# Design review: an antibody Fv against 6-carboxy-5,6,7,8-tetrahydropterin synthase

Target, from Eubacteriales: MIDYYKCQYHFNASHSFDGNKEQAHSHTFTMILYIRNYSGRDMDFKRLDRMIEIFLGRYEGMYLNELPCFAGNASIEAIGDYFYEQLKIKLSELNAELMQLDIGDTPLGVYQVCDRILLPTVNEKRSRENLEAILFYKKQMPDQKK

Starting Fv: VH: DVQLQESGPSLVKPSQTLSLTCSVTGDSMTPGRRSWIRKFPGNRLEYMGYVSSDGSAKYNPSLKSRISITRDTSKNQYYLDLNSVTTEDTATYYCANYELEYWGQGTLVTVSA VL: DIVLTQSPATLSVTPGNSVSLSCRASQSVKVKLHWYQQKSHESPRLLIKYVEERSSGIPSRFSGSGSGTDFTLSINSVETEDFGMYFCQQSQSSLYTFGGGTKLEIK

Modelled complex:
Amino acid sequence: MIDYYKCQYHFNASHSFDGNKEQAHSHTFTMILYIRNYSGRDMDFKRLDRMIEIFLGRYEGMYLNELPCFAGNASIEAIGDYFYEQLKIKLSELNAELMQLDIGDTPLGVYQVCDRILLPTVNEKRSRENLEAILFYKKQMPDQKK
Amino acid sequence: DVQLQESGPSLVKPSQTLSLTCSVTGDSMTPGRRSWIRKFPGNRLEYMGYVSSDGSAKYNPSLKSRISITRDTSKNQYYLDLNSVTTEDTATYYCANYELEYWGQGTLVTVSA
Amino acid sequence: DIVLTQSPATLSVTPGNSVSLSCRASQSVKVKLHWYQQKSHESPRLLIKYVEERSSGIPSRFSGSGSGTDFTLSINSVETEDFGMYFCQQSQSSLYTFGGGTKLEIK
């Protein structure tokens, strides 16, 4: 099992699946970040929370379909993929790795995005073997040290 | 590189309509709102309003009955019309993107008899 | 309307000294507070977005802080090119408002 922090954040915004503003629905989005700290110091949660507050502030109260980054597609999957890539960059500035992002706009649906699979610990042996296979695969990529 | 450029008359008589064009280059027409801002003598900035990609607009309440902001995606342009101007509408007019990151150079419009 | 009140109206400073400019909002704008510089005969230039994030190409001597209703733009070791007008702007409302400005001038 990989050690990591699980940090949860919320923001309010609206989106529509067909791009029709009259069909837009407002949600409280729940975002969960799975973060590994490799700074060599204790995690600075105040600095992390401030960075995330400012990041999410761009989207707070917005109709997401109107933003250039979501032109033509503001689905939960598109939002999740975009946030994952942006927050990987932001967290690397804190010497931290974003291992996974979860995002949901309803209580029942959560979209998960990661470069490696985080498996439940219900069957720890299988989860460990799957993770090790993924880590082995990633070691063969040119930019693994990041 | 994104560039915005205002064009239109520099002198308008009271009671006439002030009409300006913002031309956008270096960027295809993108989703997002397009803004007009003006700066009065004495360095006061006033946000006038915006037009969205779907053509809907929202206006500063102080201008609501006199202002129209429209866009033409095929020409990569958007427009400001301000009706019934007075000398108090003398200002430098700017167009800008929604985030106000890119601004035109501004055009001074004087309202004088 | 969200009113932004900037103080002082004019700030005189000797180059090399540091200054702070204040912006107070009539209601919370959360983190949607931005700073602009405008020099004579130029368009406004975005300095700081979302309280603390420097825009591309902005020197590190410019920094921002605050949240909610009280915000500060700080300039460490003012340089001669920094003189001009500074405005805060809020985007919490879709109808933006600007502060009245602070003129930074040589002492």

Binder residues carry H: or L: for the heavy or light chain, and target residues have no prefix. Numbering runs sequentially along each chain. All structures and binding outcomes here are computational estimates, and none has been measured.

The site spans helices and loops. The light chain starts against a helical face, where L:E52 and L:E53 form salt bridges with R50 and R58, and L:Y50 covers G57 and R58. The heavy chain meets loop residues M62, E66 and A71.

## Variant 1

K to R at position L:30, V to H at L:31 and E to V at L:53 send computed binding sharply down. Originally L:K30 has no stable contact, L:V31 rests against E53 and I54, and L:E53 pairs with R58. The variant cannot be placed reliably, so disturbed packing and a lost charge pair are only possible causes.

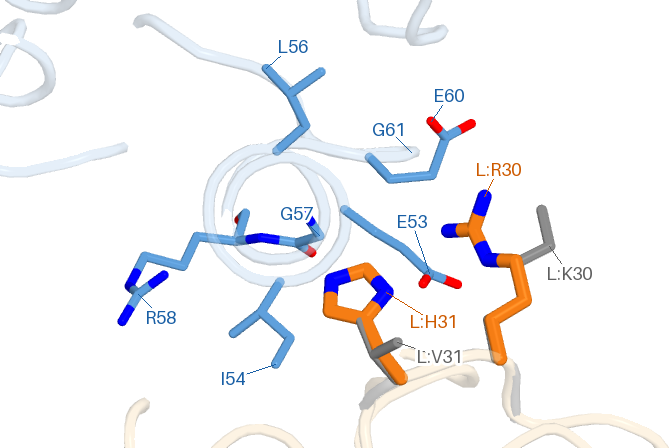
V to H at L:31 and K to R at L:30 are overlaid on the earlier pose near E53, I54 and E60, with old side chains gray, new ones orange and target residues blue. The close-ups each come from a single predicted structure, whose polar contacts are dashed; the text follows the consensus of the predictions, so the two can differ.

## Variant 2

With S to F at position H:52, Y to L at L:50 and V to Y at L:51, the design ranks far worse. H:S52 and L:V51 only graze E66 and R50, respectively, and aromatic replacements may not fit. No dependable pose is available to check this.

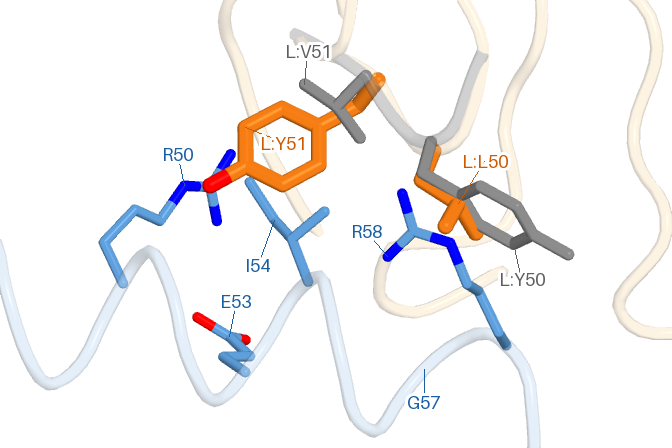
Y to L at L:50 and V to Y at L:51 are superimposed on the earlier pose beside R50, I54 and R58.

## Variant 3

Y to I at position H:98 and Y to L at L:50 are predicted to strengthen binding. H:98 moves its packing from M62 to E66, while leucine keeps the contacts with G57 and R58. The compact isoleucine may suit the loop better, although neither substitution is isolated. Both enter the working design.

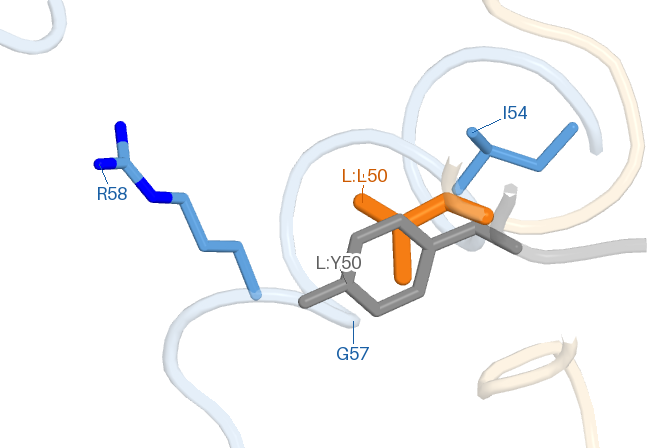
Y to L at L:50 is shown with I54, G57 and R58.

## Variant 4

The modelled interaction gets much weaker with P to V at position H:31, D to Y at H:54 and E to Y at L:53. The two heavy-chain residues scarcely reach the target beforehand, whereas L:E53 now lies against I54 and pairs with K90. Losing that charge may matter, but the variant's placement is uncertain.

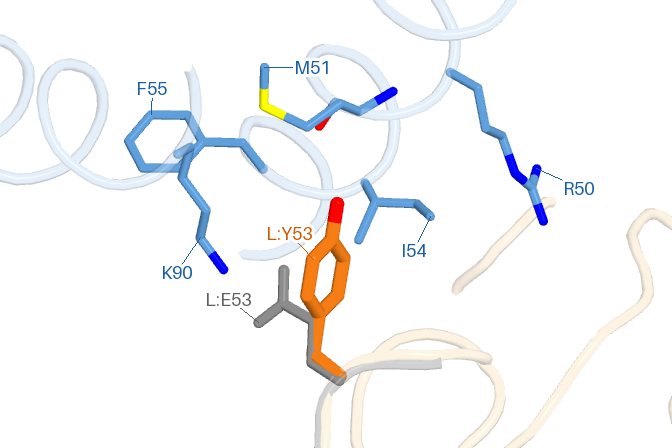
E to Y at L:53 is laid over the earlier pose near I54 and K90.

## Variant 5

Computed binding goes up with S to T at position H:28, P to Y at H:31 and G to T at H:32. Where proline only brushes N65 and A71, tyrosine packs against A71 and G72, small residues that plausibly leave room for a ring. H:T32 turns a marginal contact with E66 into a hydrogen bond to its backbone. H:28 has no stable contact either way. All three substitutions are carried forward.

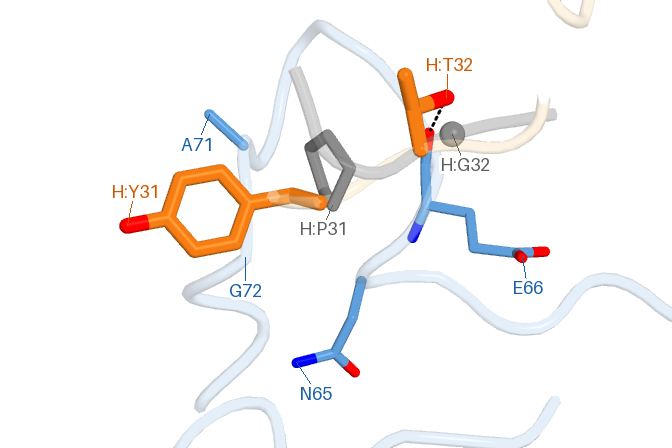
P to Y at H:31 and G to T at H:32 appear with E66, A71 and G72.

## Variant 6

Y to R at position H:31, E to L at H:99 and L to Y at L:50 make binding much less likely, by the model. Arginine keeps G72 but loses A71, H:99 trades its R58 salt bridge and L67 contact for packing on P68, and L:50 leaves G57. Although L:E53 gains a bridge to R58, the H:T32 hydrogen bond disappears, suggesting a loosened heavy-chain loop.

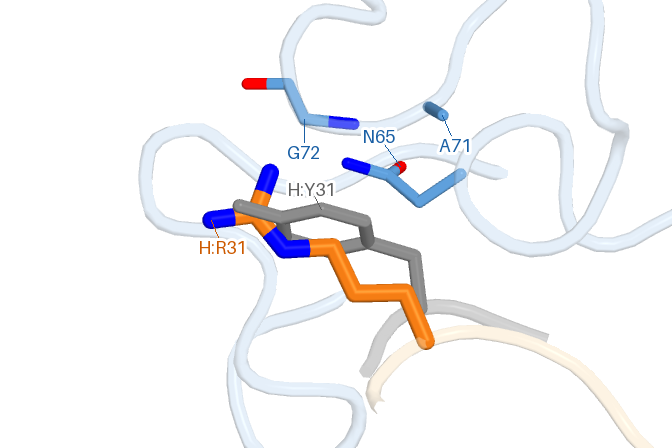
Y to R at H:31 is drawn beside N65, A71 and G72.

## Variant 7

Y to R at position H:31 with L to Y at L:50 also ranks far worse. Both positions keep their packing partners, but H:T32 and H:I98 lose their hold on E66. The flexible, charged arginine may support neighbouring residues less well than the ring does.

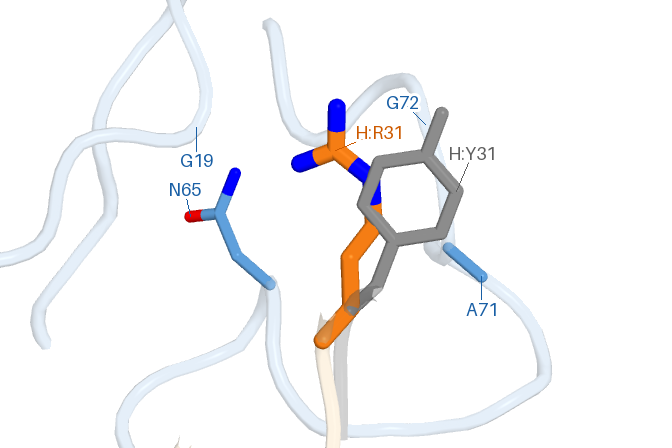
Y to R at H:31 is shown among G19, N65, A71 and G72.

## Variant 8

S to G at position H:53, D to E at H:54 and E to D at H:99 are predicted to weaken binding. H:53 loses a faint contact with E66, while H:E54 reaches K21. Aspartate preserves the R58 salt bridge but, being one carbon shorter, no longer packs against L67, which may contribute to the decline.

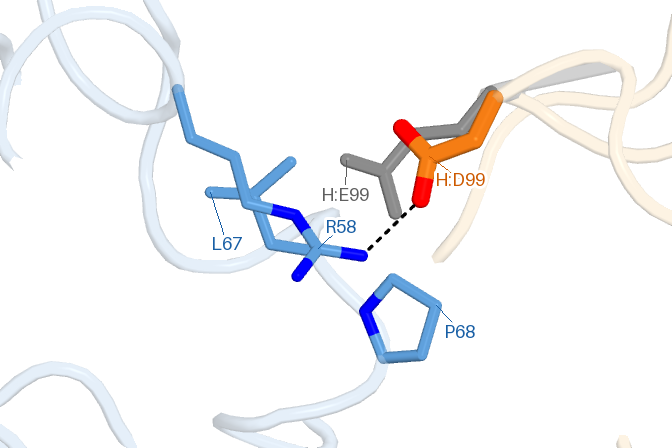
E to D at H:99 appears with R58, L67 and P68.

## Variant 9

Computed binding falls steeply with E to D at position H:99, L to Y at L:50 and S to N at L:55. Here aspartate loses both R58 and L67, and L:50 retains only R58. The E66 contacts of H:T32 and H:I98 also go. L:55 has no stable contact before or after, making it a less likely cause.

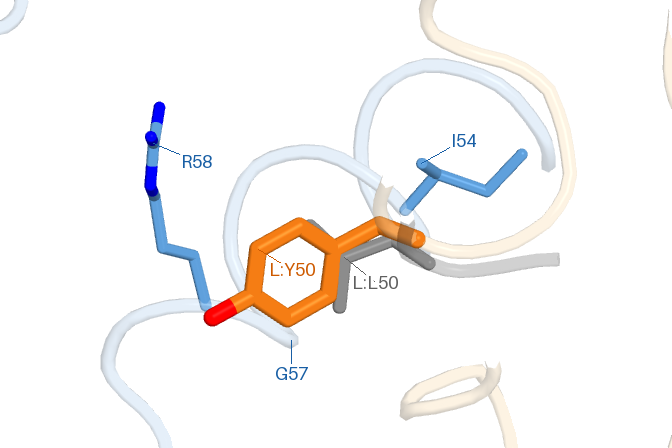
L to Y at L:50 is drawn with I54, G57 and R58.

## Variant 10

Y to K at position H:31 and E to D at H:99 leave the modelled interaction far weaker. Lysine gives up the packing on A71 and G72, and aspartate holds R58 without L67. H:S53 gains a hydrogen bond to E66, apparently too little to offset the E66 contacts lost by H:T32 and H:I98.

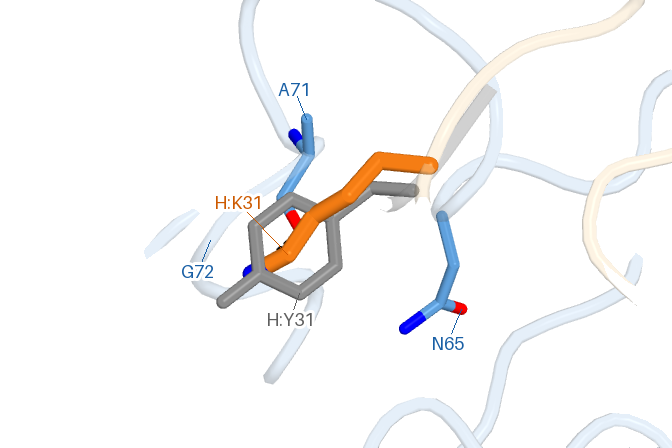
Y to K at H:31 is shown near N65, A71 and G72.

## Variant 11

A design with E to Q at position H:99, V to N at L:31 and E to G at L:53 ranks much worse. It removes the charges that pair with R58 and K90 and replaces the valine against I54 with a polar amide. Any of these could hurt, and no reliable pose emerges to distinguish them.

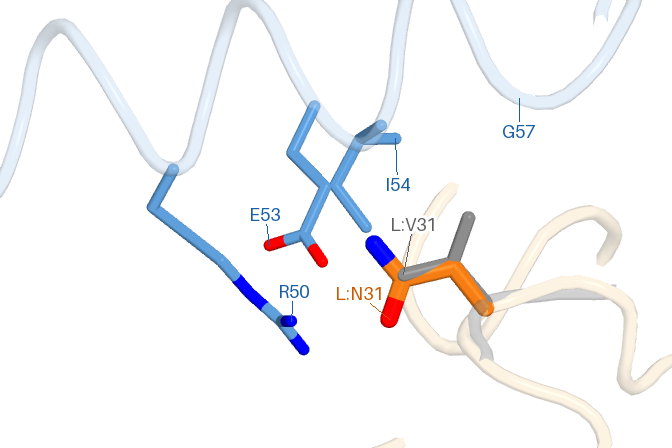
V to N at L:31 is overlaid on the earlier pose beside E53 and I54.

## Variant 12

E to L at position H:99 and L to Y at L:50 leave computed binding about level, so the working design stays. Leucine packs on P68 instead of engaging R58 and L67. L:50 loses G57, which L:V31 picks up, and L:K32 shifts from E60 to R58. New packing may therefore compensate for the salt bridge. Variant 6 differs only by arginine at H:31, which ties its large drop to that substitution.

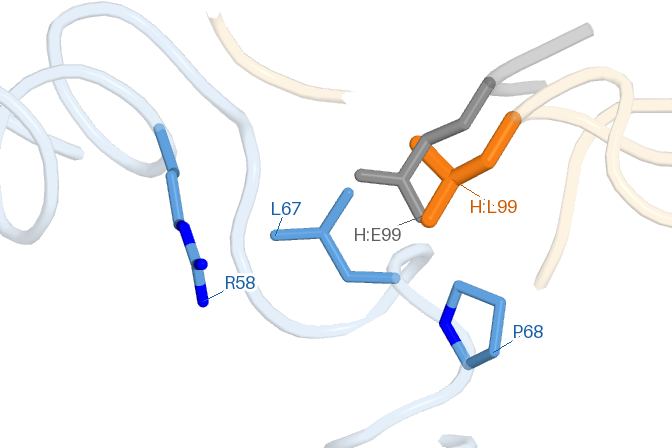
E to L at H:99 appears beside R58, L67 and P68.

## Variant 13

By the model, binding is far less likely after Y to G at position H:31, S to Y at H:53 and S to N at H:56. H:Y53 gains hydrogen bonds to G19, K21 and Y63, H:G31 bonds backbone to backbone with E66, and H:56 loses a faint K21 contact. However, the ring against A71 and G72 is gone, H:T32 and H:I98 release E66, and H:R33 approaches the like-charged K21. These costs seem to outweigh the added bonds.

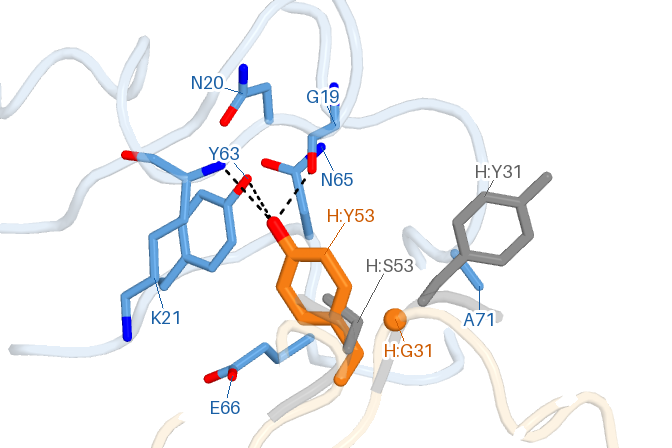
Y to G at H:31 and S to Y at H:53 are drawn with G19, K21, Y63, E66 and A71.

## Variant 14

Y to F at position H:31, I to T at H:98 and E to D at L:52 are predicted to weaken binding greatly. They remove the ring's hydroxyl, make the residue against E66 and P68 smaller and more polar, and shorten the acid that reaches R50. Without a trustworthy pose, the cause remains unresolved.

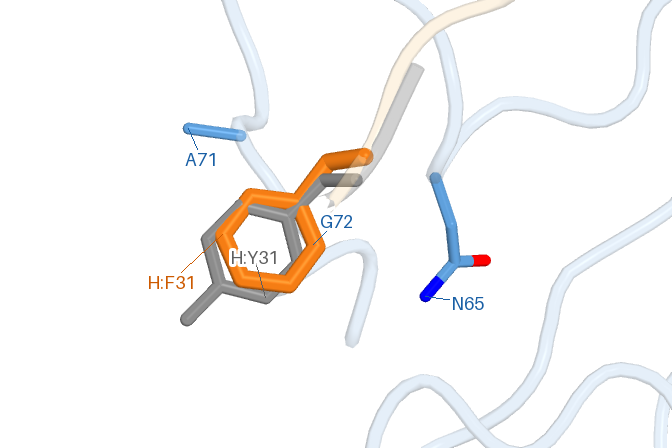
Y to F at H:31 is superimposed on the earlier pose near N65, A71 and G72.

## Variant 15

The modelled interaction gets stronger with T to S at position H:30, S to R at H:52 and L to Y at L:50. Where serine hardly reaches K21 and E66, arginine packs against K21 and forms a salt bridge with E66, plausibly outweighing repulsion from the lysine. H:Y31 adds packing on E66 and P68, L:Y50 keeps G57 and R58, and H:30 still has no stable contact. The working design takes all three substitutions.

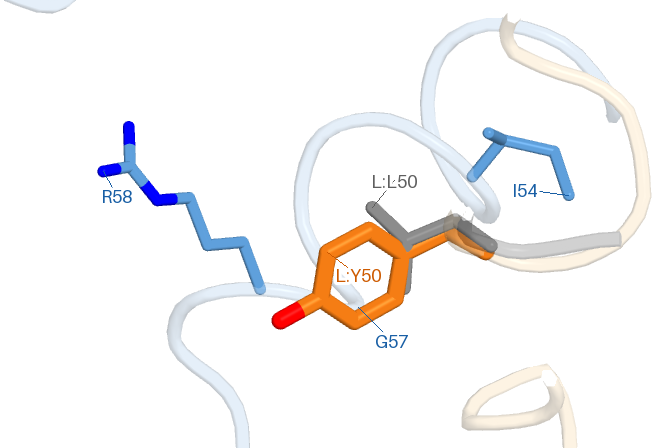
L to Y at L:50 is shown against I54, G57 and R58.

## Variant 16

T to S at position H:32, Y to S at L:50 and V to T at L:51 bring computed binding far down. Each removes nonpolar surface: from against E66, from over G57 and R58, and from beside I54, respectively. Lost packing is a reasonable inference, though the variant has no dependable pose.

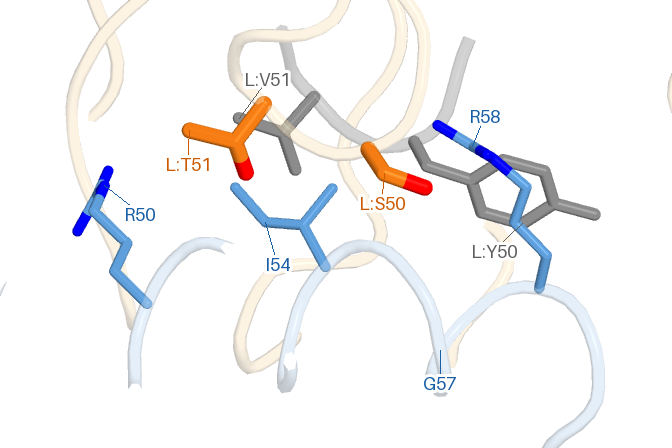
Y to S at L:50 and V to T at L:51 appear with R50, I54, G57 and R58.

## The resulting design and what the target favors

Variant 15 is the best overall, with predicted binding far above the start. It combines H:T28, H:S30, H:Y31, H:T32, H:R52 and H:I98 with a light chain that has returned to its original sequence.

Final Fv: VH: DVQLQESGPSLVKPSQTLSLTCSVTGDTMSYTRRSWIRKFPGNRLEYMGYVRSDGSAKYNPSLKSRISITRDTSKNQYYLDLNSVTTEDTATYYCANIELEYWGQGTLVTVSA VL: DIVLTQSPATLSVTPGNSVSLSCRASQSVKVKLHWYQQKSHESPRLLIKYVEERSSGIPSRFSGSGSGTDFTLSINSVETEDFGMYFCQQSQSSLYTFGGGTKLEIK

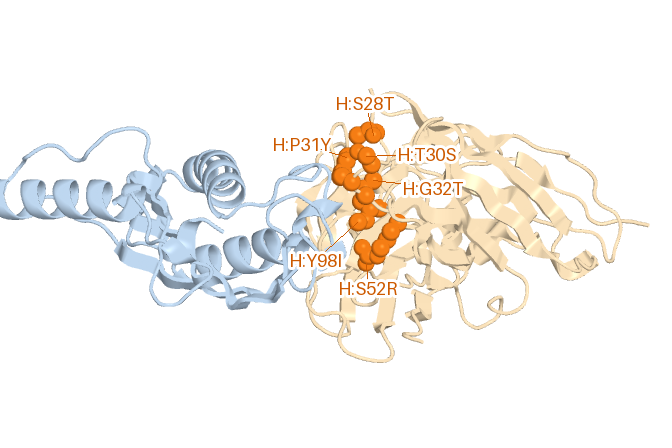
The whole final complex shows the target in pale blue, the binder in pale orange and side chains that differ from the start as orange spheres.

Along the loop from E66 to G72, the predictions favor tyrosine at H:31 for packing, threonine at H:32 for a bond to the E66 backbone, arginine at H:52 for the E66 charge, and isoleucine at H:98 against E66 and P68. These arrive in groups, so individual credit is mostly inferred.

On the helical face, they favor valines at L:31 and L:51 against I54, glutamates at L:52 and L:53 facing R50 and K90, and tyrosine or leucine at L:50 over G57 and R58. L:K32 and L:G66 add hydrogen bonds but are never varied. H:99 suits glutamate, with leucine tolerated alongside L:Y50.

The predictions argue most directly against arginine at H:31. They also disfavor every tested combination that otherwise replaces H:Y31, puts aspartate at H:99, or alters those light-chain valines and glutamates.